Interviewer: The starting design is a 64-residue minibinder against a FAS1-like dehydratase domain-containing protein from Gammaproteobacteria.

Target: MADKSLIGHKLDVFNAEVEKGRLRFFAKAIGETDPVYTDEAAALAAGHRALPVPPTFFKCLEGEGRDLSAFLKLCDFDLGRILHAEQSFVYHQMAYAGDVLTFNAHISDVYEKKGGALQFVVMESRVTNQHGEHVADVRSSLVQR

Starting binder: HEKKLRLLDVYPYESPEGKKIRLVVMNVVKRGNRAHWKGFSETHDFSTVEELLRFLREEMGIDL

A model of the two together, with the target as the first chain:
Amino acid sequence: MADKSLIGHKLDVFNAEVEKGRLRFFAKAIGETDPVYTDEAAALAAGHRALPVPPTFFKCLEGEGRDLSAFLKLCDFDLGRILHAEQSFVYHQMAYAGDVLTFNAHISDVYEKKGGALQFVVMESRVTNQHGEHVADVRSSLVQR
Amino acid sequence: HEKKLRLLDVYPYESPEGKKIRLVVMNVVKRGNRAHWKGFSETHDFSTVEELLRFLREEMGIDL
Repeated sequence: MADKSLIGHKLDVFNAEVEKGRLRFFAKAIGETDPVYTDEAAALAAGHRALPVPPTFFKCLEGEGRDLSAFLKLCDFDLGRILHAEQSFVYHQMAYAGDVLTFNAHISDVYEKKGGALQFVVMESRVTNQHGEHVADVRSSLVQR
Repeated sequence: HEKKLRLLDVYPYESPEGKKIRLVVMNVVKRGNRAHWKGFSETHDFSTVEELLRFLREEMGIDL
């Protein structure tokens, strides 16, 4: 069971460059057909300085960069018993290919439902760019049954 | 003014049967500067990348 003392636990700072190839692949995978996300000329014509980041990309980027097994071990969660329960984003400004994004995350909540049959851990990430500007907030909940 | 967006998360993991690949699918709803999804995730497990790519193409219409 996840310990409530985890509330406030800060994860290691994670950063990554937004790569054009990864953006194009992600846009295709999520069914985004607007050429602004895959064609640099179209992005520039639309007023963007580079390929803009699709809205859900932040979760994919952080998930690929962080050690899920270590996080689950920290929470005393078993990968075979977990599901994603909630995912939300708040956007403050656009991010683009070539940006270096920094993720500052912490465990914001630990709780149970159904007499302990469902155990929840919530992670919240603040995303900033290479200029220290606030880009997005990402909130993710895992549930163990 | 709502836009439905797909979130896919793919990662390797160790199982009793060996190394596996897990695909997690969430259908996020975006309104303005916020997007949200709530529920229990759709999860699929594969033994190989080839099986994952076949599933994406045939079941989800995603040709990578």

How does the binder sit?

Designer: Every structure and outcome here is computed, with no binding measurements behind it. The binder's third strand and its flanking loops run alongside a target strand, making backbone hydrogen bonds from the target's His84 to Tyr91. The binder's first strand lays side chains against the target's Ala29, Ile30, Pro55, Thr56 and Lys59, and its tail rests by the target's Phe25, Lys28 and Ala29.

Interviewer: What happens with isoleucine in place of the binder's Phe40?

Designer: The prediction is about level, so the start remains the running best. Both side chains lean on the target's Leu83 from this loop, which suggests that the contact needs no aromatic ring.

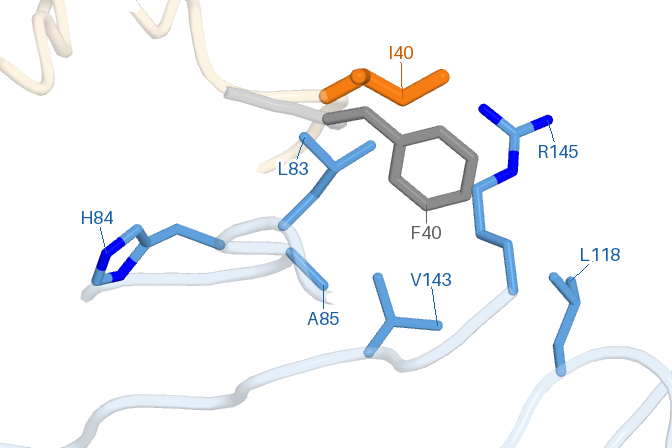
Isoleucine (orange) in place of Phe40 (gray), with target residues including Leu83, Leu118 and Val143 in blue. Only one of the repeated predictions is pictured each time, with dashes for its possible hydrogen bonds; the discussion ignores those that don't recur across predictions.

Interviewer: And leucine in place of Arg6, on the binder's first strand?

Designer: It comes out ahead in the prediction and becomes the running best. Both residues touch the target's Ile30 and hydrogen-bond through the backbone to its Thr56, so the likely benefit is an uncharged, hydrophobic partner for Ile30. Elsewhere, binder Leu64 reaches target Ala29, while binder Leu7 and Tyr11 let go of target Gln87 and Leu79, respectively.

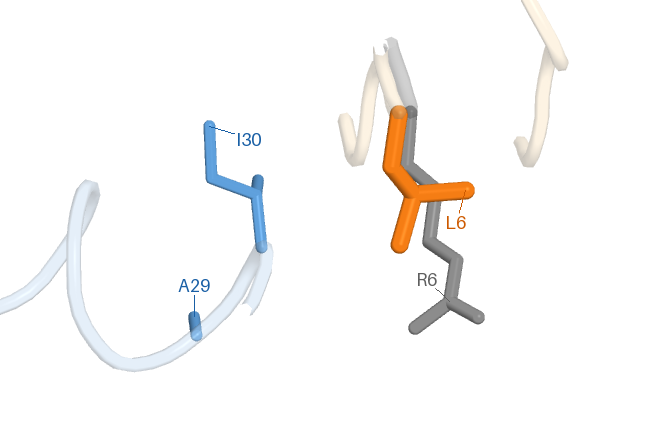
Leucine in place of Arg6, beside the target's Ala29 and Ile30.

Interviewer: What about valine in place of Leu8, on the same strand?

Designer: That is predicted to destabilize the complex, and leucine stays. Leu8 spans the target's Ala29 and Ile30, whereas the shorter valine meets only Ile30. Binder Leu7 picks up target Cys60 and Gln87, but the salt bridge from binder Asp9 to target Lys59 disappears. Either loss could contribute.

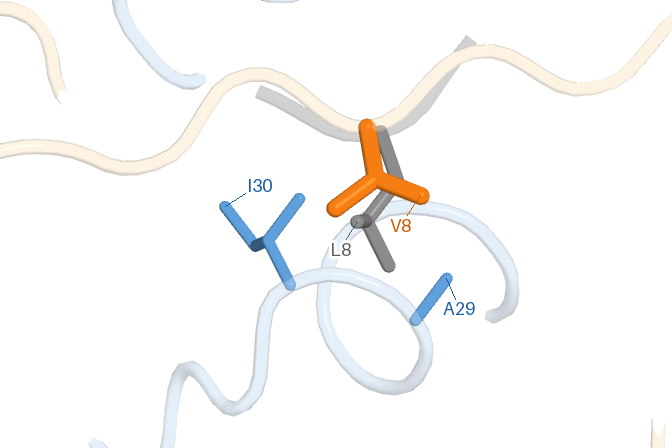
Valine in place of Leu8, with the target's Ala29 and Ile30.

Interviewer: On the binder's second strand, how does leucine in place of Lys30 fare?

Designer: It falls behind in the prediction and is dropped. Lysine lies against the target's Pro55 and Tyr91, while leucine only grazes Pro55. Lysine's long hydrocarbon stem probably supplies reach that leucine lacks.

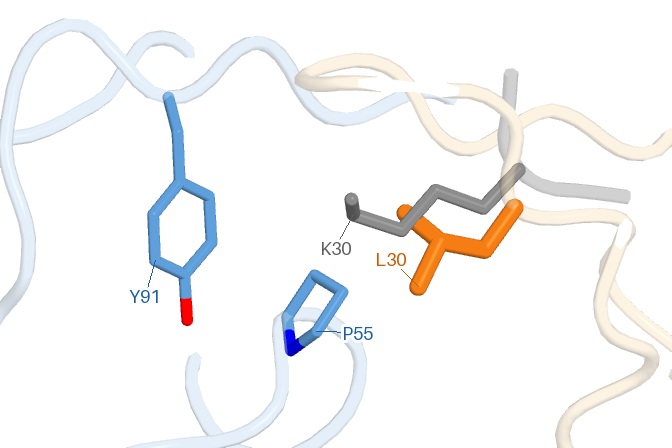
Leucine in place of Lys30, near the target's Pro55 and Tyr91.

Interviewer: What does leucine in place of the binder's Phe40 do?

Designer: It makes little predicted difference, so phenylalanine stays. In the running best the ring touches the target's Leu83 and Val143. Leucine retains only Leu83, suggesting that the Val143 contact adds little.

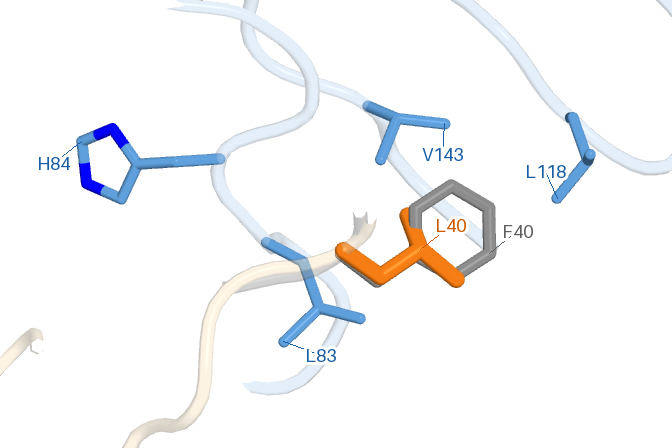
Leucine in place of Phe40, among the target's Leu83, His84, Leu118 and Val143.

Interviewer: And aspartate in place of Leu7, on the binder's first strand?

Designer: It comes out far behind in the prediction and is discarded. Leucine nestles against the target's Thr56, Lys59 and Phe89. With aspartate the binder cannot be placed reliably, so there are no new contacts to read. Burying a charge here is plausibly costly, even with a lysine nearby.

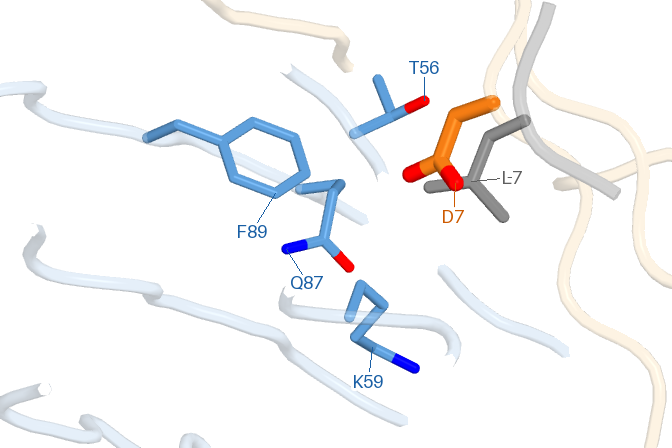
Aspartate in place of Leu7, with the target's Thr56, Lys59, Gln87 and Phe89.

Interviewer: How about phenylalanine in place of that same Leu7?

Designer: This is predicted to destabilize the complex greatly, so Leu7 remains. The ring keeps the target's Thr56 and Lys59 but trades Phe89 for Cys60. Binder Asp9 loses its salt bridge to Lys59 and sits near the target's similarly charged Glu64. Although binder Val28 gains target Phe89 and binder Phe40 gains target Leu118, the bulky ring seems to upset the local fit.

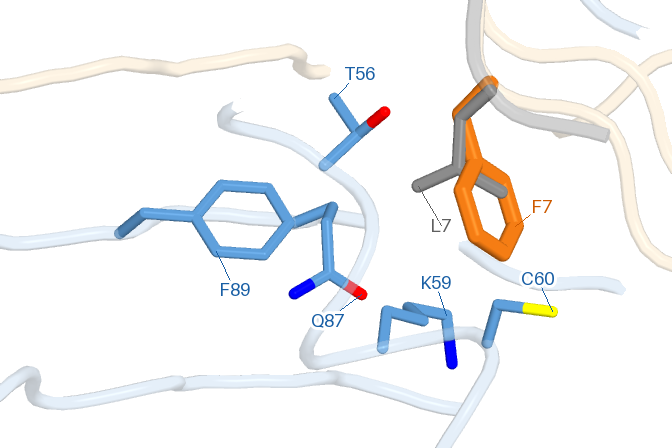
Phenylalanine in place of Leu7, near the target's Thr56, Lys59, Cys60 and Phe89.

Interviewer: This round puts isoleucine in place of the binder's Leu6. What follows?

Designer: The design comes out behind in the prediction, and leucine is kept. The backbone hydrogen bond to target Thr56 survives, but contact with target Ile30 goes, even as binder Leu7 regains target Gln87. Isoleucine branches closer to the backbone, so shape appears to matter as well as hydrophobicity.

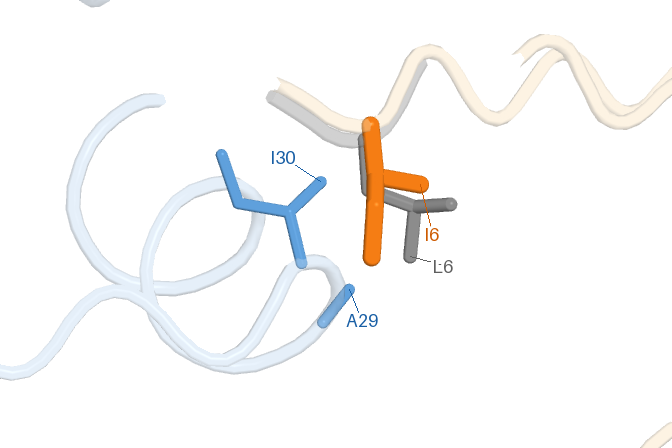
Isoleucine in place of Leu6, with the target's Ala29 and Ile30.

Interviewer: And glycine in place of the binder's Leu7?

Designer: The prediction puts it far behind, and it is set aside. No dependable arrangement of the complex emerges. Glycine has no side chain to fill the space by the target's Thr56, Lys59 and Phe89, and its flexibility may also loosen the strand.

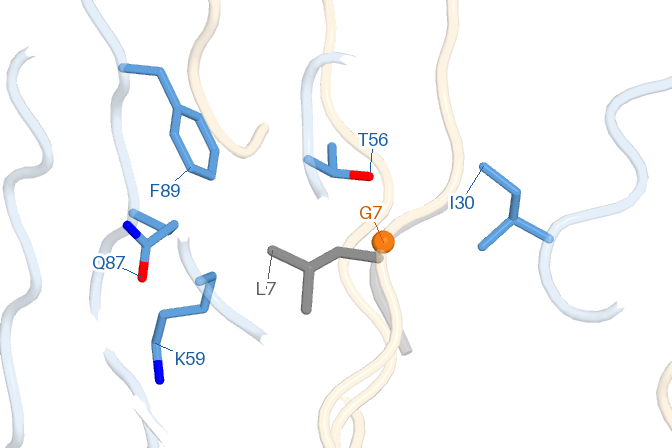
Glycine in place of Leu7, with the target's Thr56, Lys59, Gln87 and Phe89.

Interviewer: What about leucine in place of Asp9, further along that binder strand?

Designer: It is predicted to stabilize the complex and joins Leu6 in the running best. The salt bridge to the target's Lys59 gives way to nonpolar contact with Lys59 and Cys60, while binder Leu7 shifts from target Phe89 to Gln87. Covering the lysine's hydrocarbon stem may be worth more than pairing with its charge, which water can also satisfy.

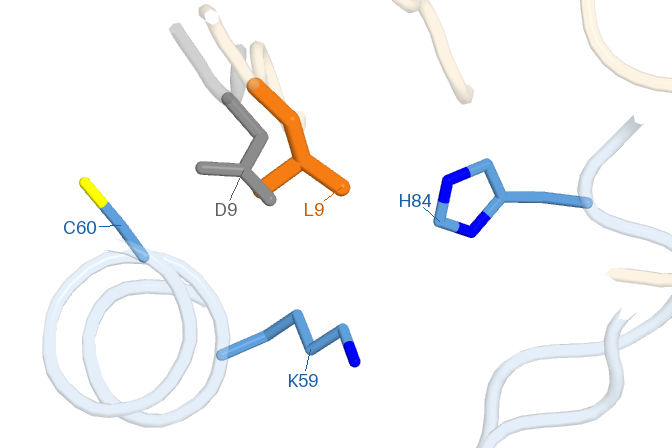
Leucine in place of Asp9, near the target's Lys59, Cys60 and His84.

Interviewer: With Leu9 present, how does valine in place of the binder's Leu8 do?

Designer: Again it comes out behind in the prediction and is dropped. Leucine here touches the target's Ala29, and valine touches Ile30 instead, while binder Phe40 gains target Ala85. With no Asp9 salt bridge left to lose, the missing Ala29 contact becomes the likelier explanation.

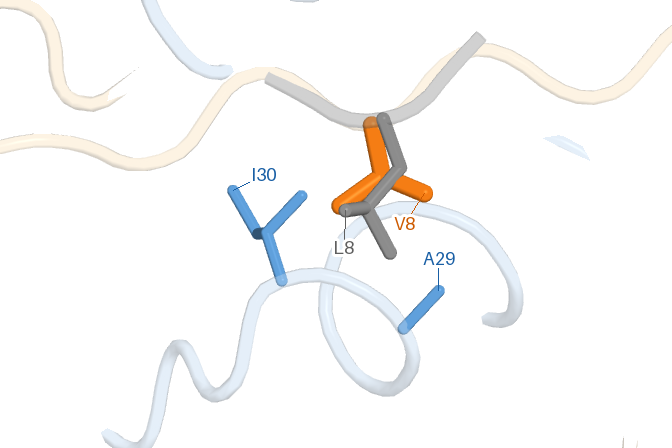
Valine in place of Leu8, shown by the target's Ala29 and Ile30.

Interviewer: On the binder's third strand, what about tyrosine in place of Trp37?

Designer: The predicted result is much the same, and tryptophan stays. Tyrosine gives up contact with the target's His84, Ala85 and Glu86 but preserves the backbone hydrogen bond with Gln87, and binder Phe40 picks up Ala85. The backbone pairing may count for more than ring size.

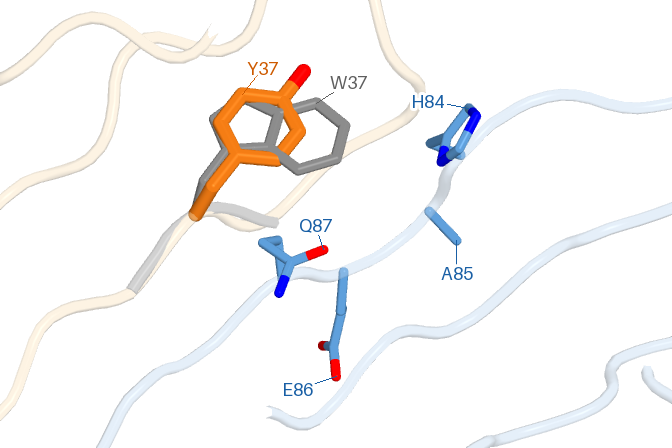
Tyrosine in place of Trp37, along the target's His84 through Gln87.

Interviewer: And phenylalanine in place of the binder's Leu8?

Designer: The mutation is predicted to destabilize the complex, so leucine holds its place. Both residues touch the target's Ala29, so that contact alone does not explain the result. Binder Leu64 loses target Lys28, perhaps because the larger ring nudges the tail.

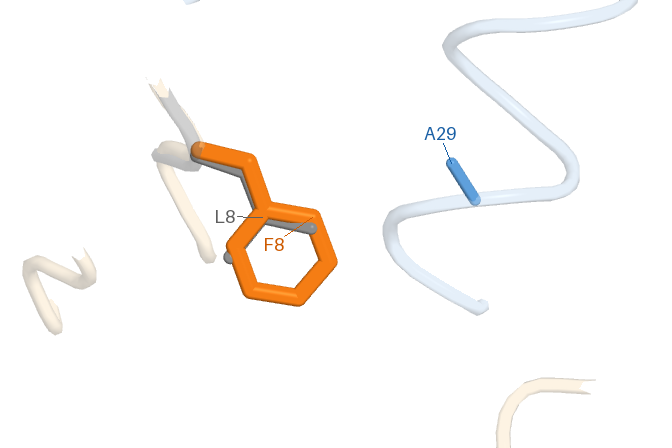
Phenylalanine in place of Leu8, beside the target's Ala29.

Interviewer: What happens with isoleucine in place of Ser41, in the loop after the binder's third strand?

Designer: It lands far behind in the prediction, and serine stays. Serine fits against the target's His84, hydrogen-bonding to that residue's backbone through both its own backbone and its hydroxyl. The isoleucine variant has no trustworthy placement on the target. Losing the hydroxyl, adding bulk, or both could be responsible.

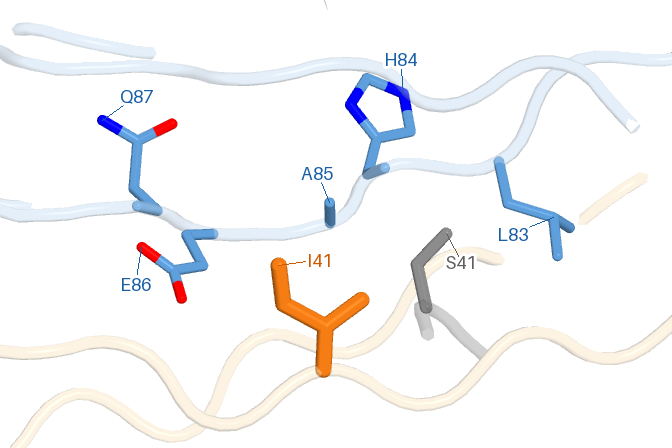
Isoleucine in place of Ser41, with the target's Leu83 through Gln87.

Interviewer: How about asparagine in place of the binder's Leu6?

Designer: That comes out behind in the prediction and is not kept. Asparagine retains the contacts with the target's Ile30 and Thr56, and even adds a hydrogen bond to the Ile30 backbone. Presumably that bond does not repay the cost of stripping water from a polar amide.

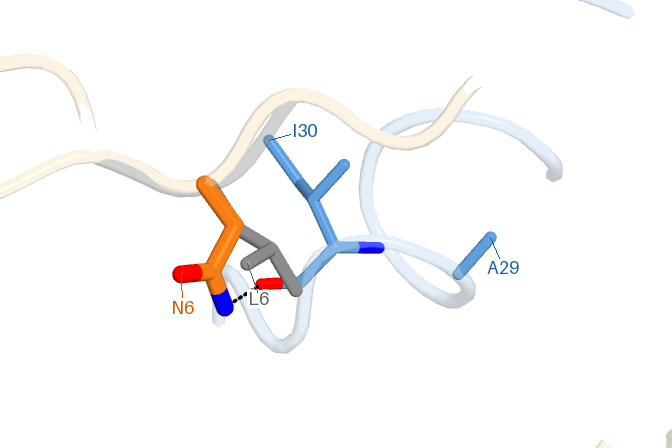
Asparagine in place of Leu6, near the target's Ala29 and Ile30.

Interviewer: And alanine in place of the binder's Lys30?

Designer: Alanine is predicted to destabilize the complex, so lysine remains. Contact with the target's Pro55 and Tyr91 vanishes, and nothing lasting replaces it. As with leucine here, insufficient reach is a reasonable explanation, though both mutations also remove a charge.

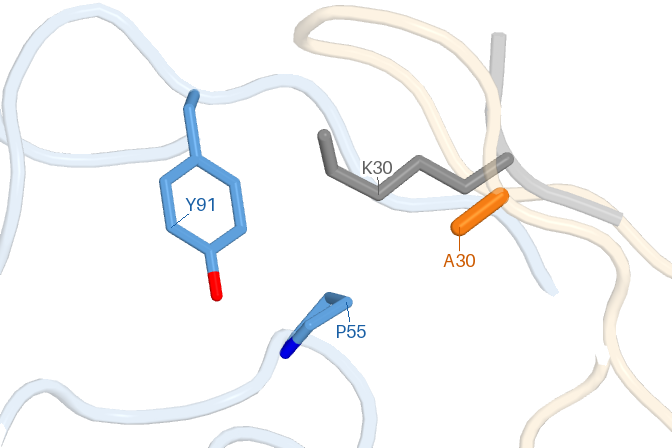
Alanine in place of Lys30, with the target's Pro55 and Tyr91.

Interviewer: In the binder's helix, what does phenylalanine in place of Leu56 do?

Designer: It comes out ahead in the prediction and is carried into the running best. Leucine has no consistent contact with the target, whereas the ring reaches its Ala29. Binder Leu8 also gains target Ile30, and binder Phe40 gains target Leu118. The larger side chain probably fills spare room against the target's helix.

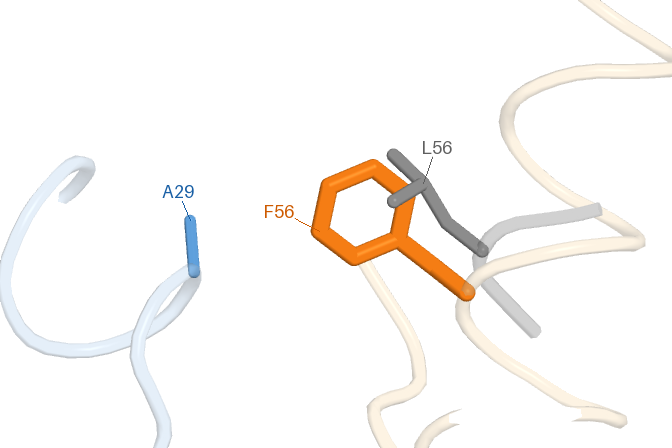
Phenylalanine in place of Leu56, by the target's Ala29.

Interviewer: What about asparagine in place of Thr43, on the binder's fourth strand?

Designer: The prediction is essentially unchanged, and threonine stays. Threonine just brushes the target's Leu83, while asparagine hydrogen-bonds to the backbone of its Ile82. That bond may simply replace one with water.

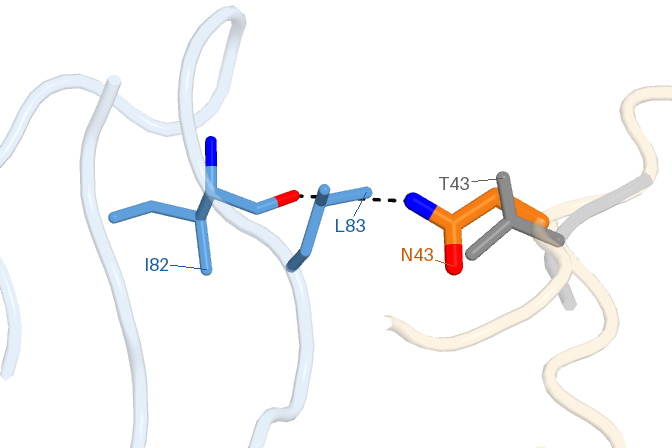
Asparagine in place of Thr43, near the target's Ile82 and Leu83.

Interviewer: Which design is best overall?

Designer: The one with leucine in place of Arg6, leucine in place of Asp9 and phenylalanine in place of Leu56. It comes out far ahead of the start in the prediction, with a confidently modelled interface.

Its sequence is: HEKKLLLLLVYPYESPEGKKIRLVVMNVVKRGNRAHWKGFSETHDFSTVEELLRFFREEMGIDL

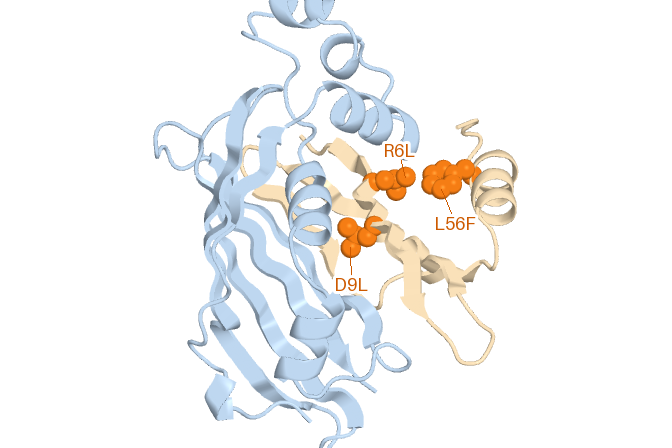
The whole final complex, with the target pale blue, the binder pale orange, and the changed side chains Leu6, Leu9 and Phe56 as orange spheres.

Interviewer: So what does this target want from a binder?

Designer: The predictions favor backbone pairing along the target's strand from His84 to Tyr91, together with well-fitted hydrophobic side chains. Among the residues tried, they favor leucine throughout binder positions 6 to 9: Leu6 and Leu8 against the target's Ala29 and Ile30 patch, Leu7 by its Thr56 and Lys59, and Leu9 over Lys59. Binder Phe56 adds cover for Ala29. The predictions also prefer the binder's small, hydrogen-bonding Ser41 at target His84, and its long Lys30 across target Pro55 and Tyr91. Binder positions 37, 40 and 43 tolerate the broadly similar replacements tried.

The mutations most strongly disfavored put aspartate, glycine or phenylalanine at binder position 7, or isoleucine at 41. The predictions also argue against polar residues at 6, branching next to the backbone at 6 or 8, a phenyl ring at 8, and shorter nonpolar residues at 30. Beside the target's Ile30 and Lys59, they favor a snug nonpolar contact over an extra hydrogen bond or salt bridge.